# Substitutions in a minibinder against a Suillineae DUF6593 protein

The target was a DUF6593 domain-containing protein from the fungal suborder Suillineae. Its site combined a helix bearing hydrophobic and acidic side chains with a neighbouring loop.

Target sequence: MLPDHQSSRDDHDSELGQATLVNPAPPTSYFMTGTNLKNVTFYAHPGTPLYTITNDGKQTIVNDRRTPGRIAAIFHQREILPNTISFPERNGSAPISVQKWLRRTKLADGTTAFVMRTDYGPYVWKMISSHRQKVYAQCDLDRPIASCSFHTTLSNGKPVFLLEYDAEPLREDILVAYLLQRQRVMSEDRLIDVFVGSPAG

Starting binder, 79 residues: HRRLTPEEFRGSALYRRLRERFAEKLREWRRERRAARGGASSAEAEEEDDEEEDEAWEQFDEEFLSKRNMERLRAFENQ

A model of the two together, with the target as the first chain:
């Protein structure tokens, strides 16, 4: 019995049919430089910043570096009122509460997640480990579109985001939601910490 | 000390004191908002501020009536 009679034919027929045509593009790695998220640069390639982020303790500004003068987002941290976010260059640029834009919720398994509002529909941030979250379309919780690192320190050479190629339109929203979480804008105990002091130990 | 329920805490003197303190901070914020508008107010501006206060009260109750914070609040009261 010779294997020759079947495998050779299949190889020739399938090559022009593009059966091998696409490995999906690999996810894009994104990086941040900075030590404390007060003055950081967000980029994919060194020397070509995509965003710069400044934070003075009350206000965070996400500046678009590819479109001069464009401010992508502004956060305001307020002592007793809900923190707000605005997107000055989008339709509906008025401030909204952070909790309405990035809503805390519980998944069916009881774990806490965040639902991010976007022009492309709702997206869910799900904690995978203590320092990693993945982002999913709410309509497709089996296919992550981003993986984001929440390690305590930022370091050069390690990506903070891995973003699927077809999810590039969401890059700005993902960056903004990530920053809201890293800068403690989403604290569950923000008001009680002010009134009675943080449990620190 | 037994653990208070959120319903029992809502009727307590401590909760009322914290709520009054929070309300005073909201009144201060609202005075500052009107001053920033030059003292003039429109019905739309007041409605927006009403909505912000409603959200602030919702967050206050979420934090101060949660079981996770009742022990902190009881310890604070006993100081």
């Amino acid at each position: 019995m010779l294997p020759d009679h079947q495998s050779s034919r299949d190889d020739h027929d399938s090559e022009l049919g593009q059966a091998t045509l696409v490995n999906p593009a690999p996810p894009t790695s994104y990086f941040m430089t900075g030590t404390n998220l007060k003055n950081v640069t967000f980029y994919a390639h060194p020397g070509t910043p995509l965003y710069t982020i400044t934070n003075d303790g009350k206000q965070t500004i996400v500046n678009d570096r590819r479109t001069p003068g464009r401010i992508a987002a502004i956060f305001h941290q307020r002592e007793i009122l809900p923190n707000t976010i605005s997107f000055p260059e989008r339709n509906g640029s008025a401030p909204i509460s952070v909790q309405k834009w990035l809503r805390r919720t519980k998944l069916a398994d009881g774990t806490t997640a965040f639902v991010m509002r976007t022009d492309y529909g709702p997206y869910v941030w799900k904690m995978i480990s203590s320092h990693r979250q993945k982002v999913y379309a709410q309509c497709d919780l089996d296919r992550p579109i981003a993986s984001c690192s929440f390690h305590t320190t930022l370091s050069n050479g390690k990506p903070v985001f891995l973003l699927e190629y077809d999810a590039e339109p969401l890059r700005e929203d993902i960056l903004v939601a990530y920053l809201l979480q890293r800068q403690r804008v989403m604290s569950e105990d923000r008001l009680i910490d002010v009134f009675v002091g943080s449990p620190a130990g | 000390h037994r653990r208070l329920t959120p319903e029992e805490f809502r009727g307590s003197a401590l909760y009322r004191r914290l709520r009054e303190r929070f309300a005073e901070k909201l009144r201060e914020w609202r005075r500052e908002r009107r001053a920033a508008r030059g003292g003039a107010s429109s019905a739309e501006a007041e409605e927006e501020d009403d909505e912000e206060e409603d959200e602030a009260w919702e967050q206050f109750d979420e934090e101060f009536l949660s079981k996770r914070n009742m022990e902190r609040l009881r310890a604070f009261e006993n100081q």

The starting binder used its second, third and fourth helices to cover target Leu191, Ile192, Phe195 and Val196 on the helix and Ile80, Leu81 and Pro82 on the loop. Salt bridges bordered this hydrophobic surface. Every verdict on binding, like every structure, came from prediction rather than measurement.

(1) Lys25Met + Gln59Asn + Phe64Met was judged a loss for predicted binding. Binder Lys25 had formed a salt bridge with target Glu79, Gln59 had hydrogen-bonded to target Arg190, and Phe64 had covered target Leu191, Ile192 and Phe195. The candidate could not be placed reliably on the target, so its new contacts were unknown.

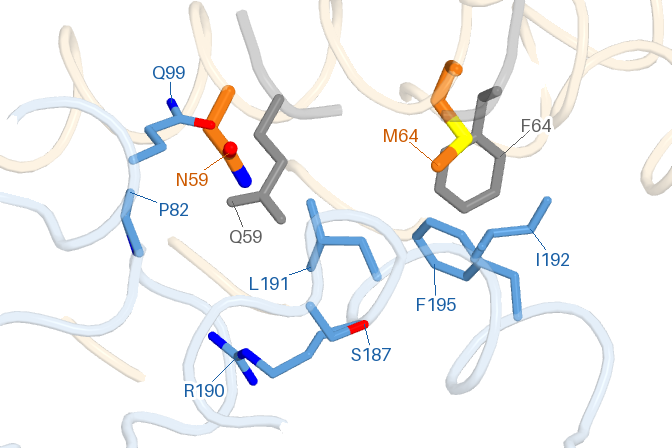
Phe64Met and Gln59Asn near target Arg190, Leu191, Ile192 and Phe195, with old side chains gray, new ones orange and target residues blue. Each close-up shows one of several predicted models, with close polar atoms joined by dashes; the description keeps to bonds found in a majority of the models.

(2) For Trp29Leu + Glu52Tyr + Glu55Tyr + Ala56Val, the computed verdict was severely impaired binding. The two binder glutamates had paired with target Arg78 and Lys100, while Trp29 and Ala56 had rested against the target loop. No dependable binding mode emerged, perhaps because neutral tyrosines could not replace the salt bridges or because the fit against the loop changed.

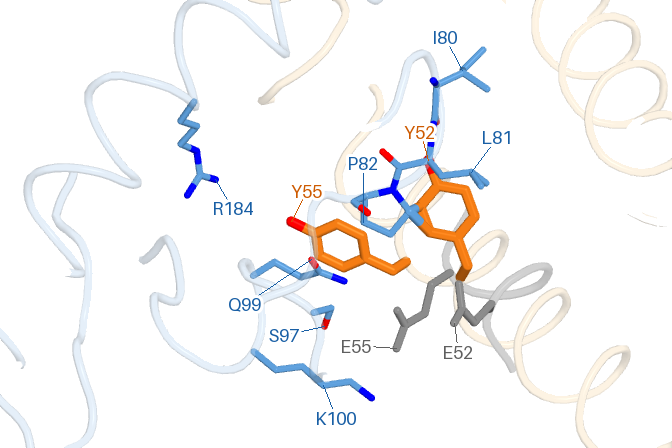
Glu52Tyr and Glu55Tyr beside target Ile80, Leu81, Pro82 and Lys100.

(3) With Phe22Asp + Gln59Tyr + Phe64Trp + Arg68Ser, binding was expected to be badly compromised. Binder Phe22 had sat among target Ile80, Leu191 and Phe195, and Arg68 had paired with target Glu188 and Asp189. The new arrangement was uncertain, but putting a carboxylate in hydrophobic surroundings and removing a complementary charge were both plausible costs.

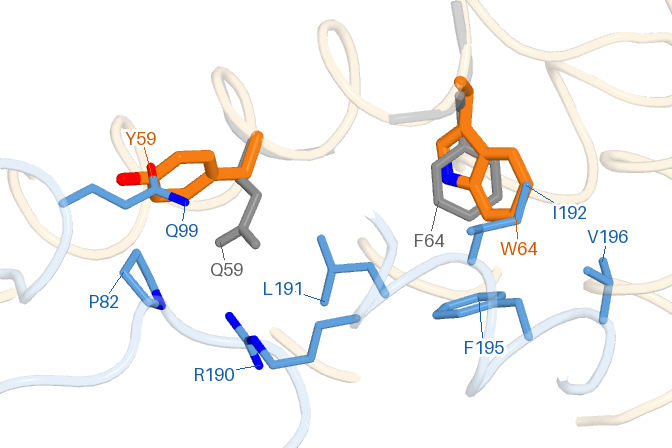
Gln59Tyr and Phe64Trp overlaid on the earlier pose, near target Pro82, Leu191 and Phe195.

(4) Once Glu52Met + Glu55Ser + Arg72Phe was introduced, the modelled interaction weakened sharply. Binder Arg72 had lain against target Ile192 and Pro199, paired with Asp193 and hydrogen-bonded to the Gly197 backbone. Phenylalanine could offer only the packing, and both glutamate charges were also gone, which may explain why no clear complex was obtained.

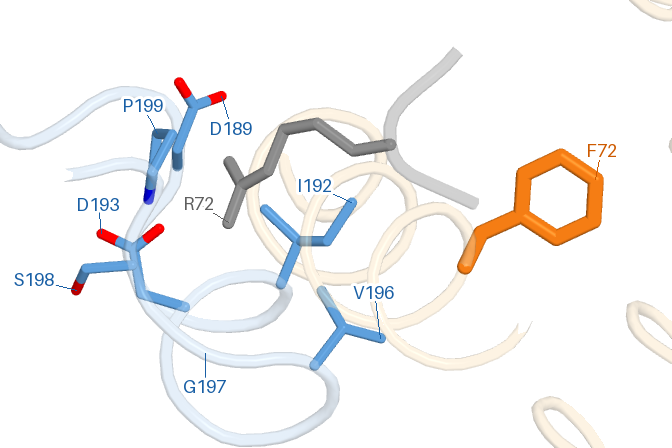
Arg72Phe overlaid on the earlier pose, near target Ile192, Asp193, Gly197 and Pro199.

(5) Arg21Leu + Glu55Val + Phe60Ile + Arg68Lys counted as a setback for predicted binding. Binder Arg21 had leaned on target Phe195, whereas Phe60 had only grazed target Leu191. Valine could not keep the salt bridge to target Lys100, and lysine may have matched the acidic residues less well than arginine, although the model was too uncertain to show this.

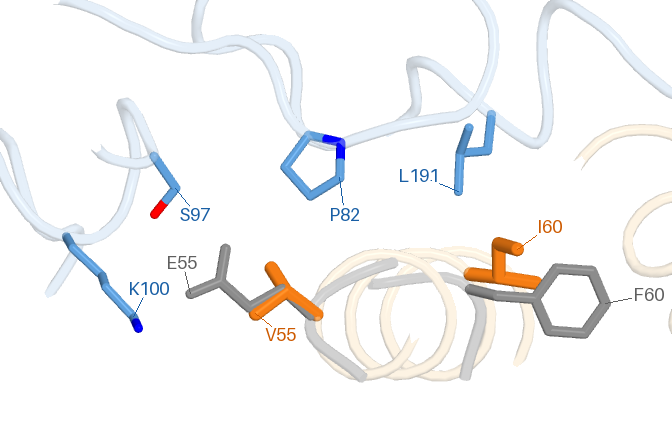
Glu55Val and Phe60Ile superimposed on the earlier pose, with target Pro82, Lys100 and Leu191.

(6) The verdict on Phe64Gln + Phe76Met was impaired binding in the prediction. Binder Phe64 had covered the middle of the target's hydrophobic patch, and Phe76 had met target Val196. No reliable placement was found, possibly because a polar amide suited that patch poorly and flexible methionine offered less surface than a ring.

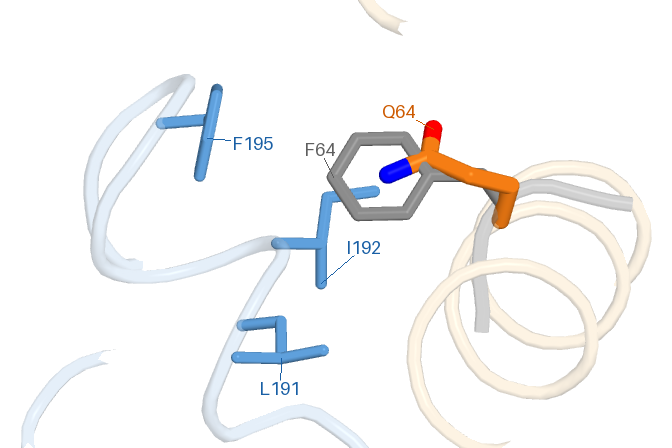
Phe64Gln superimposed on the earlier pose, with target Leu191, Ile192 and Phe195.

(7) With Leu18Ala + Glu63Arg + Arg68Lys + Leu73Phe, binding was predicted to suffer greatly. Binder Glu63 had hydrogen-bonded to the backbone of target Arg190, Leu191 and Ile192, while Leu18 and Leu73 had contacted target Phe195 and Ile192, respectively. A long, positive arginine may have fitted badly so near the backbone, but without a trustworthy structure its effect could not be told from the others.

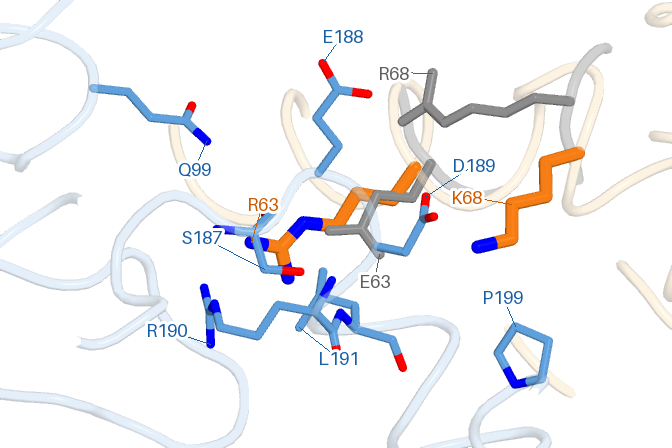
Glu63Arg and Arg68Lys overlaid on the earlier pose, near target Glu188, Asp189, Arg190 and Leu191.

(8) After Leu26Phe + Glu55Trp + Phe60Trp + Arg72Trp, the computed interaction became much weaker. Binder Leu26 had fitted against target Ile80 and Leu81, and Glu55 and Arg72 had supplied salt bridges. The docking was unresolved; the bulky rings may have crowded the interface as well as removing those charge pairs.

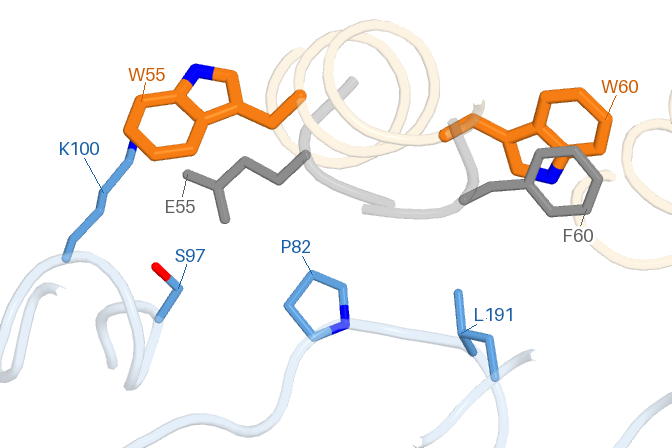
Glu55Trp and Phe60Trp overlaid on the earlier pose, beside target Pro82, Lys100 and Leu191.

(9) Glu52His + Glu55Asp + Gln59Arg + Arg72Met was rated a heavy loss for predicted binding. Binder residue 59, formerly hydrogen-bonded to target Arg190, now carried the same charge as that partner, and target Arg78 and Asp193 lost their countercharges. Poorer electrostatic matching was a likely cause, though no credible pose supported it directly.

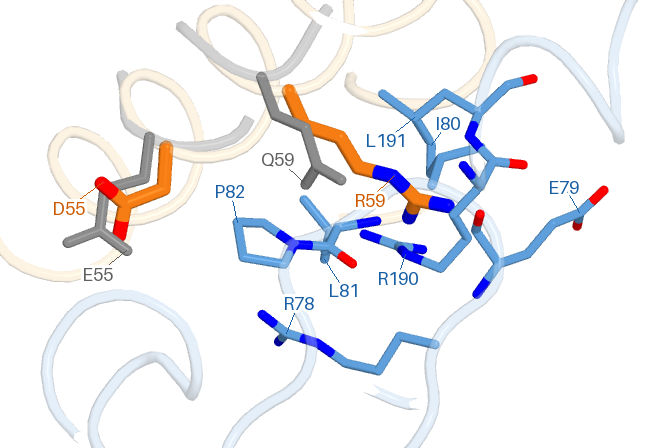
Gln59Arg and Glu55Asp superimposed on the earlier pose, near target Pro82, Arg190 and Leu191.

(10) For Phe22Tyr + Trp57Tyr + Glu62Arg, the computed verdict was improved binding, and this became the best design so far. Binder Tyr22 kept the ring contacts with target Ile80, Leu191 and Phe195 and added a hydrogen bond to the Ile80 backbone. Binder residue 57 made no consistent contact before or after, Arg62 merely brushed target Gln99, and Leu26 lost touch with target Ile80. The added hydroxyl was the likeliest contributor, but it was not tested alone.

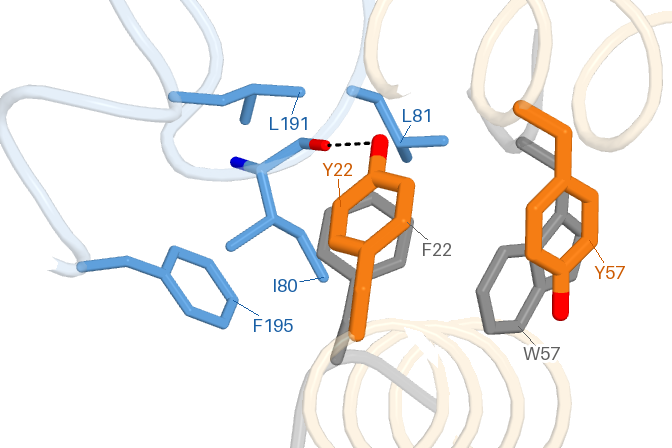
Phe22Tyr and Trp57Tyr with target Ile80, Leu81, Leu191 and Phe195.

(11) With Arg21Lys + Glu52Tyr + Arg68Met + Arg72Leu added to that design, binding was expected to be far poorer. Binder Arg68 and Arg72 had both paired with target Asp189, Arg72 also with target Asp193, and Glu52 with target Arg78. Neutral replacements could form none of these bridges, which probably contributed to the lack of a well-defined complex.

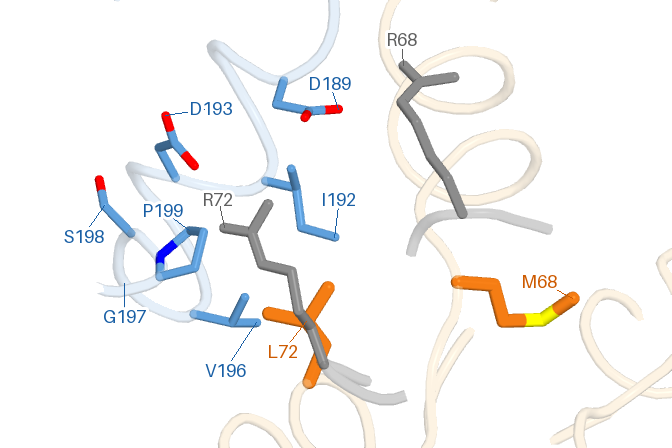
Arg72Leu and Arg68Met overlaid on the earlier pose, near target Asp189, Ile192 and Asp193.

(12) Once Lys25Leu + Gln59Tyr + Glu63Val + Phe76Trp was introduced, the modelled interaction strengthened, and these substitutions were carried forward. Where binder Gln59 had touched only target Leu191, Tyr59 also reached Leu81, Pro82 and Gln99, spanning loop and helix. Binder Val63 gave up the glutamate's hydrogen bonds but nestled against target Glu188, Leu191 and Ile192. Binder Leu25 kept contact with target Ile80, though not Phe195, and Trp76 stayed on target Val196. Broader hydrophobic packing apparently outweighed the lost hydrogen bonds, which included those from binder Asn69 and Arg72. Gln59Tyr had also appeared in candidate 3, suggesting that its companions caused that decline.

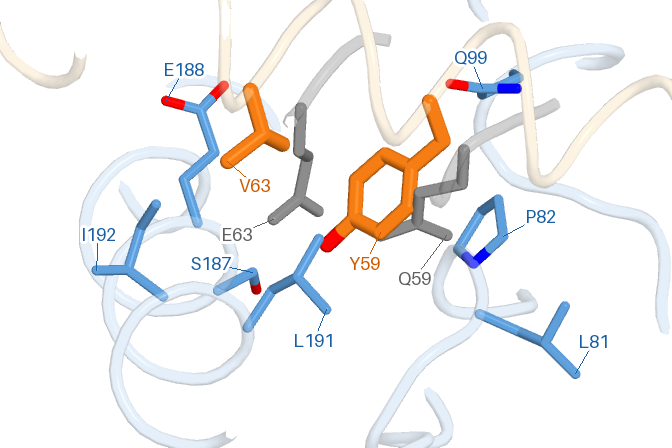
Glu63Val and Gln59Tyr among target Leu81, Pro82, Gln99, Leu191 and Ile192.

(13) Phe64Met + Asn69Ala was judged a gain for predicted binding and became the best design so far. Binder Met64 retained target Ile192 and Phe195 but released Leu191, and Ala69 touched Ile192 as asparagine had. Binder Tyr22 regained target Leu191, Phe60 reached target Phe195 and Glu55 hydrogen-bonded to target Gln99, while Glu55 and Leu73 lost their packing against target Lys100 and Ile192, respectively. The slimmer side chains may have let their neighbours settle. Phe64Met had been part of the loss in candidate 1, so its companions or the background evidently mattered.

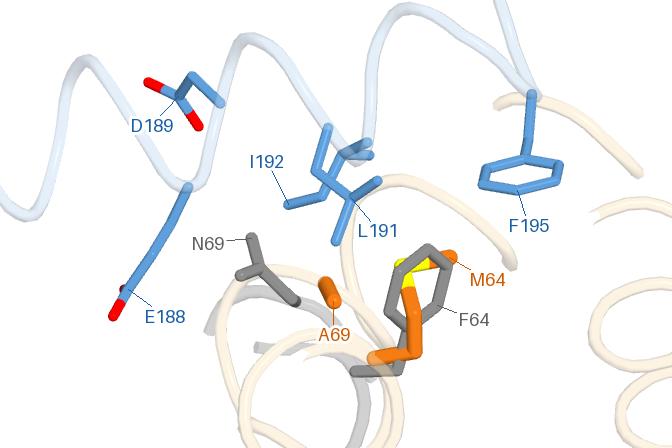
Phe64Met and Asn69Ala beside target Asp189, Leu191, Ile192 and Phe195.

(14) The verdict on Leu18Arg + Glu51Asp + Arg62Ser + Met64Tyr was a large predicted impairment. Binder Ser62 kept a hydrogen bond to target Gln99 but lost the arginine's salt bridge with Glu188 and its contact with like-charged Arg104. Binder Arg18 brought charge against target Phe195, Asp51 lost a marginal contact with target Lys100, and Glu55 lost its bond to target Gln99. Binder Tyr64 actually added packing and a backbone hydrogen bond at target Leu191, so the contacts only partly explained the decline.

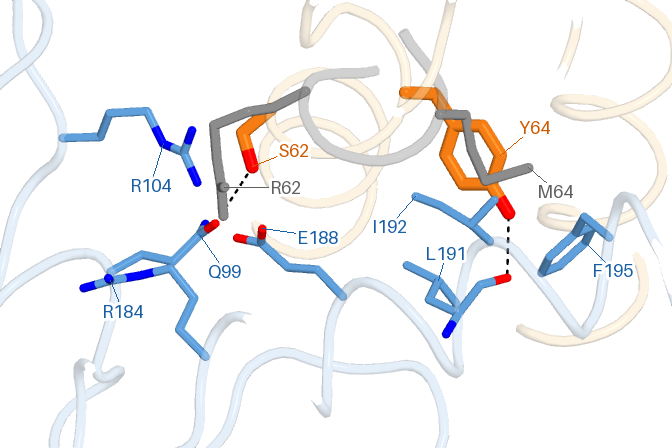
Arg62Ser and Met64Tyr with target Gln99, Arg104, Glu188, Leu191 and Phe195.

(15) With Tyr22His + Leu25Gly + Phe60Ile, binding was expected to be seriously compromised. All the replaced binder residues had pressed against target Phe195, and Tyr22 and Leu25 also against target Ile80. No convincing placement was found. The smaller side chains probably left this surface poorly covered, and glycine may have destabilised the binder's second helix.

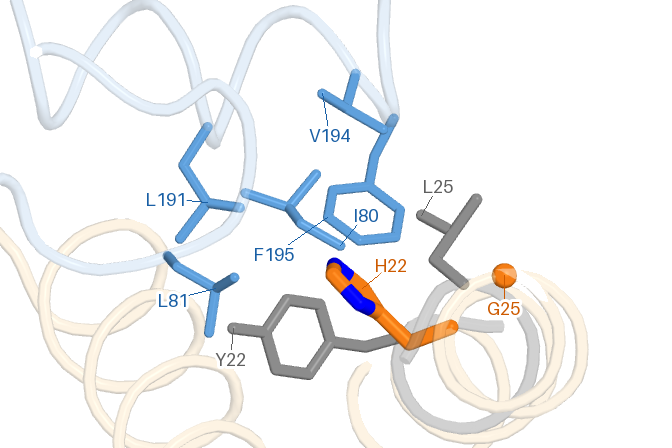
Tyr22His and Leu25Gly superimposed on the earlier pose, near target Ile80, Leu191 and Phe195.

(16) After Arg10Ala + Glu55Asp, the computed interaction persisted essentially unaltered, and the pair was not adopted. Binder residue 10 made no lasting target contact in either form. Binder Asp55 preserved the glutamate's hydrogen bonds to target Ser97 and Gln99 but lost its packing against Pro82 and Gln99. New backbone hydrogen bonds, linking Asp55 to target Gln99 and binder Tyr59 to target Ser187, may have compensated.

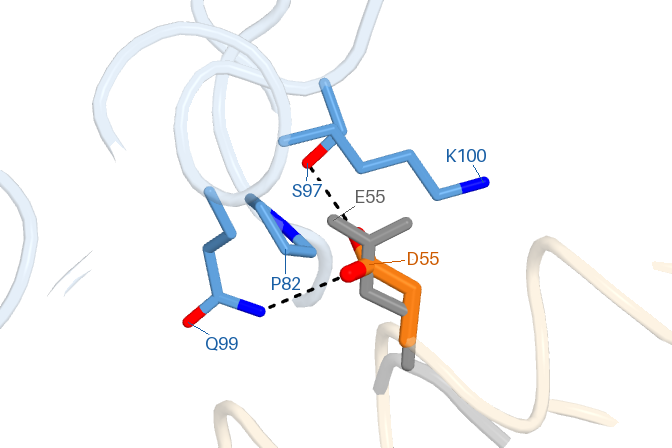
Glu55Asp beside target Pro82, Ser97, Gln99 and Lys100.

The best design overall was candidate 13, which carried Phe22Tyr + Lys25Leu + Trp57Tyr + Gln59Tyr + Glu62Arg + Glu63Val + Phe64Met + Asn69Ala + Phe76Trp. Its interface was modelled with confidence, and its predicted binding was far better than that of the starting binder.

Final sequence: HRRLTPEEFRGSALYRRLRERYAELLREWRRERRAARGGASSAEAEEEDDEEEDEAYEYFDRVMLSKRAMERLRAWENQ

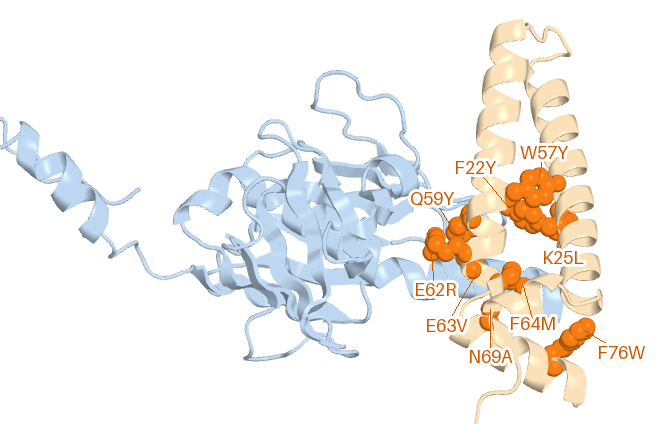
The final complex, with the target pale blue, the binder pale orange and side chains that differ from the start as orange spheres.

The predictions favoured a hydrophobic centre with a charge-matched rim, although no substitution was tested singly and each preference remained an inference. At the centre, they favoured tyrosine at binder position 22, which packed and bonded to the target Ile80 backbone, and tyrosine at 59, which spanned loop and helix. Nonpolar binder residues Leu18, Leu25, Phe60, Val63, Met64, Ala69 and Trp76 completed the cover over target Ile80, Leu191, Ile192, Phe195 and Val196. At the rim, they favoured binder arginines at 62, 68 and 72 facing target Glu188, Asp189 and Asp193, glutamate at 52 facing target Arg78, and either acidic residue at 55. They disfavoured combinations that neutralised these rim charges, introduced charge into the hydrophobic centre, shrank binder residues 22 and 25, or added several tryptophans at once.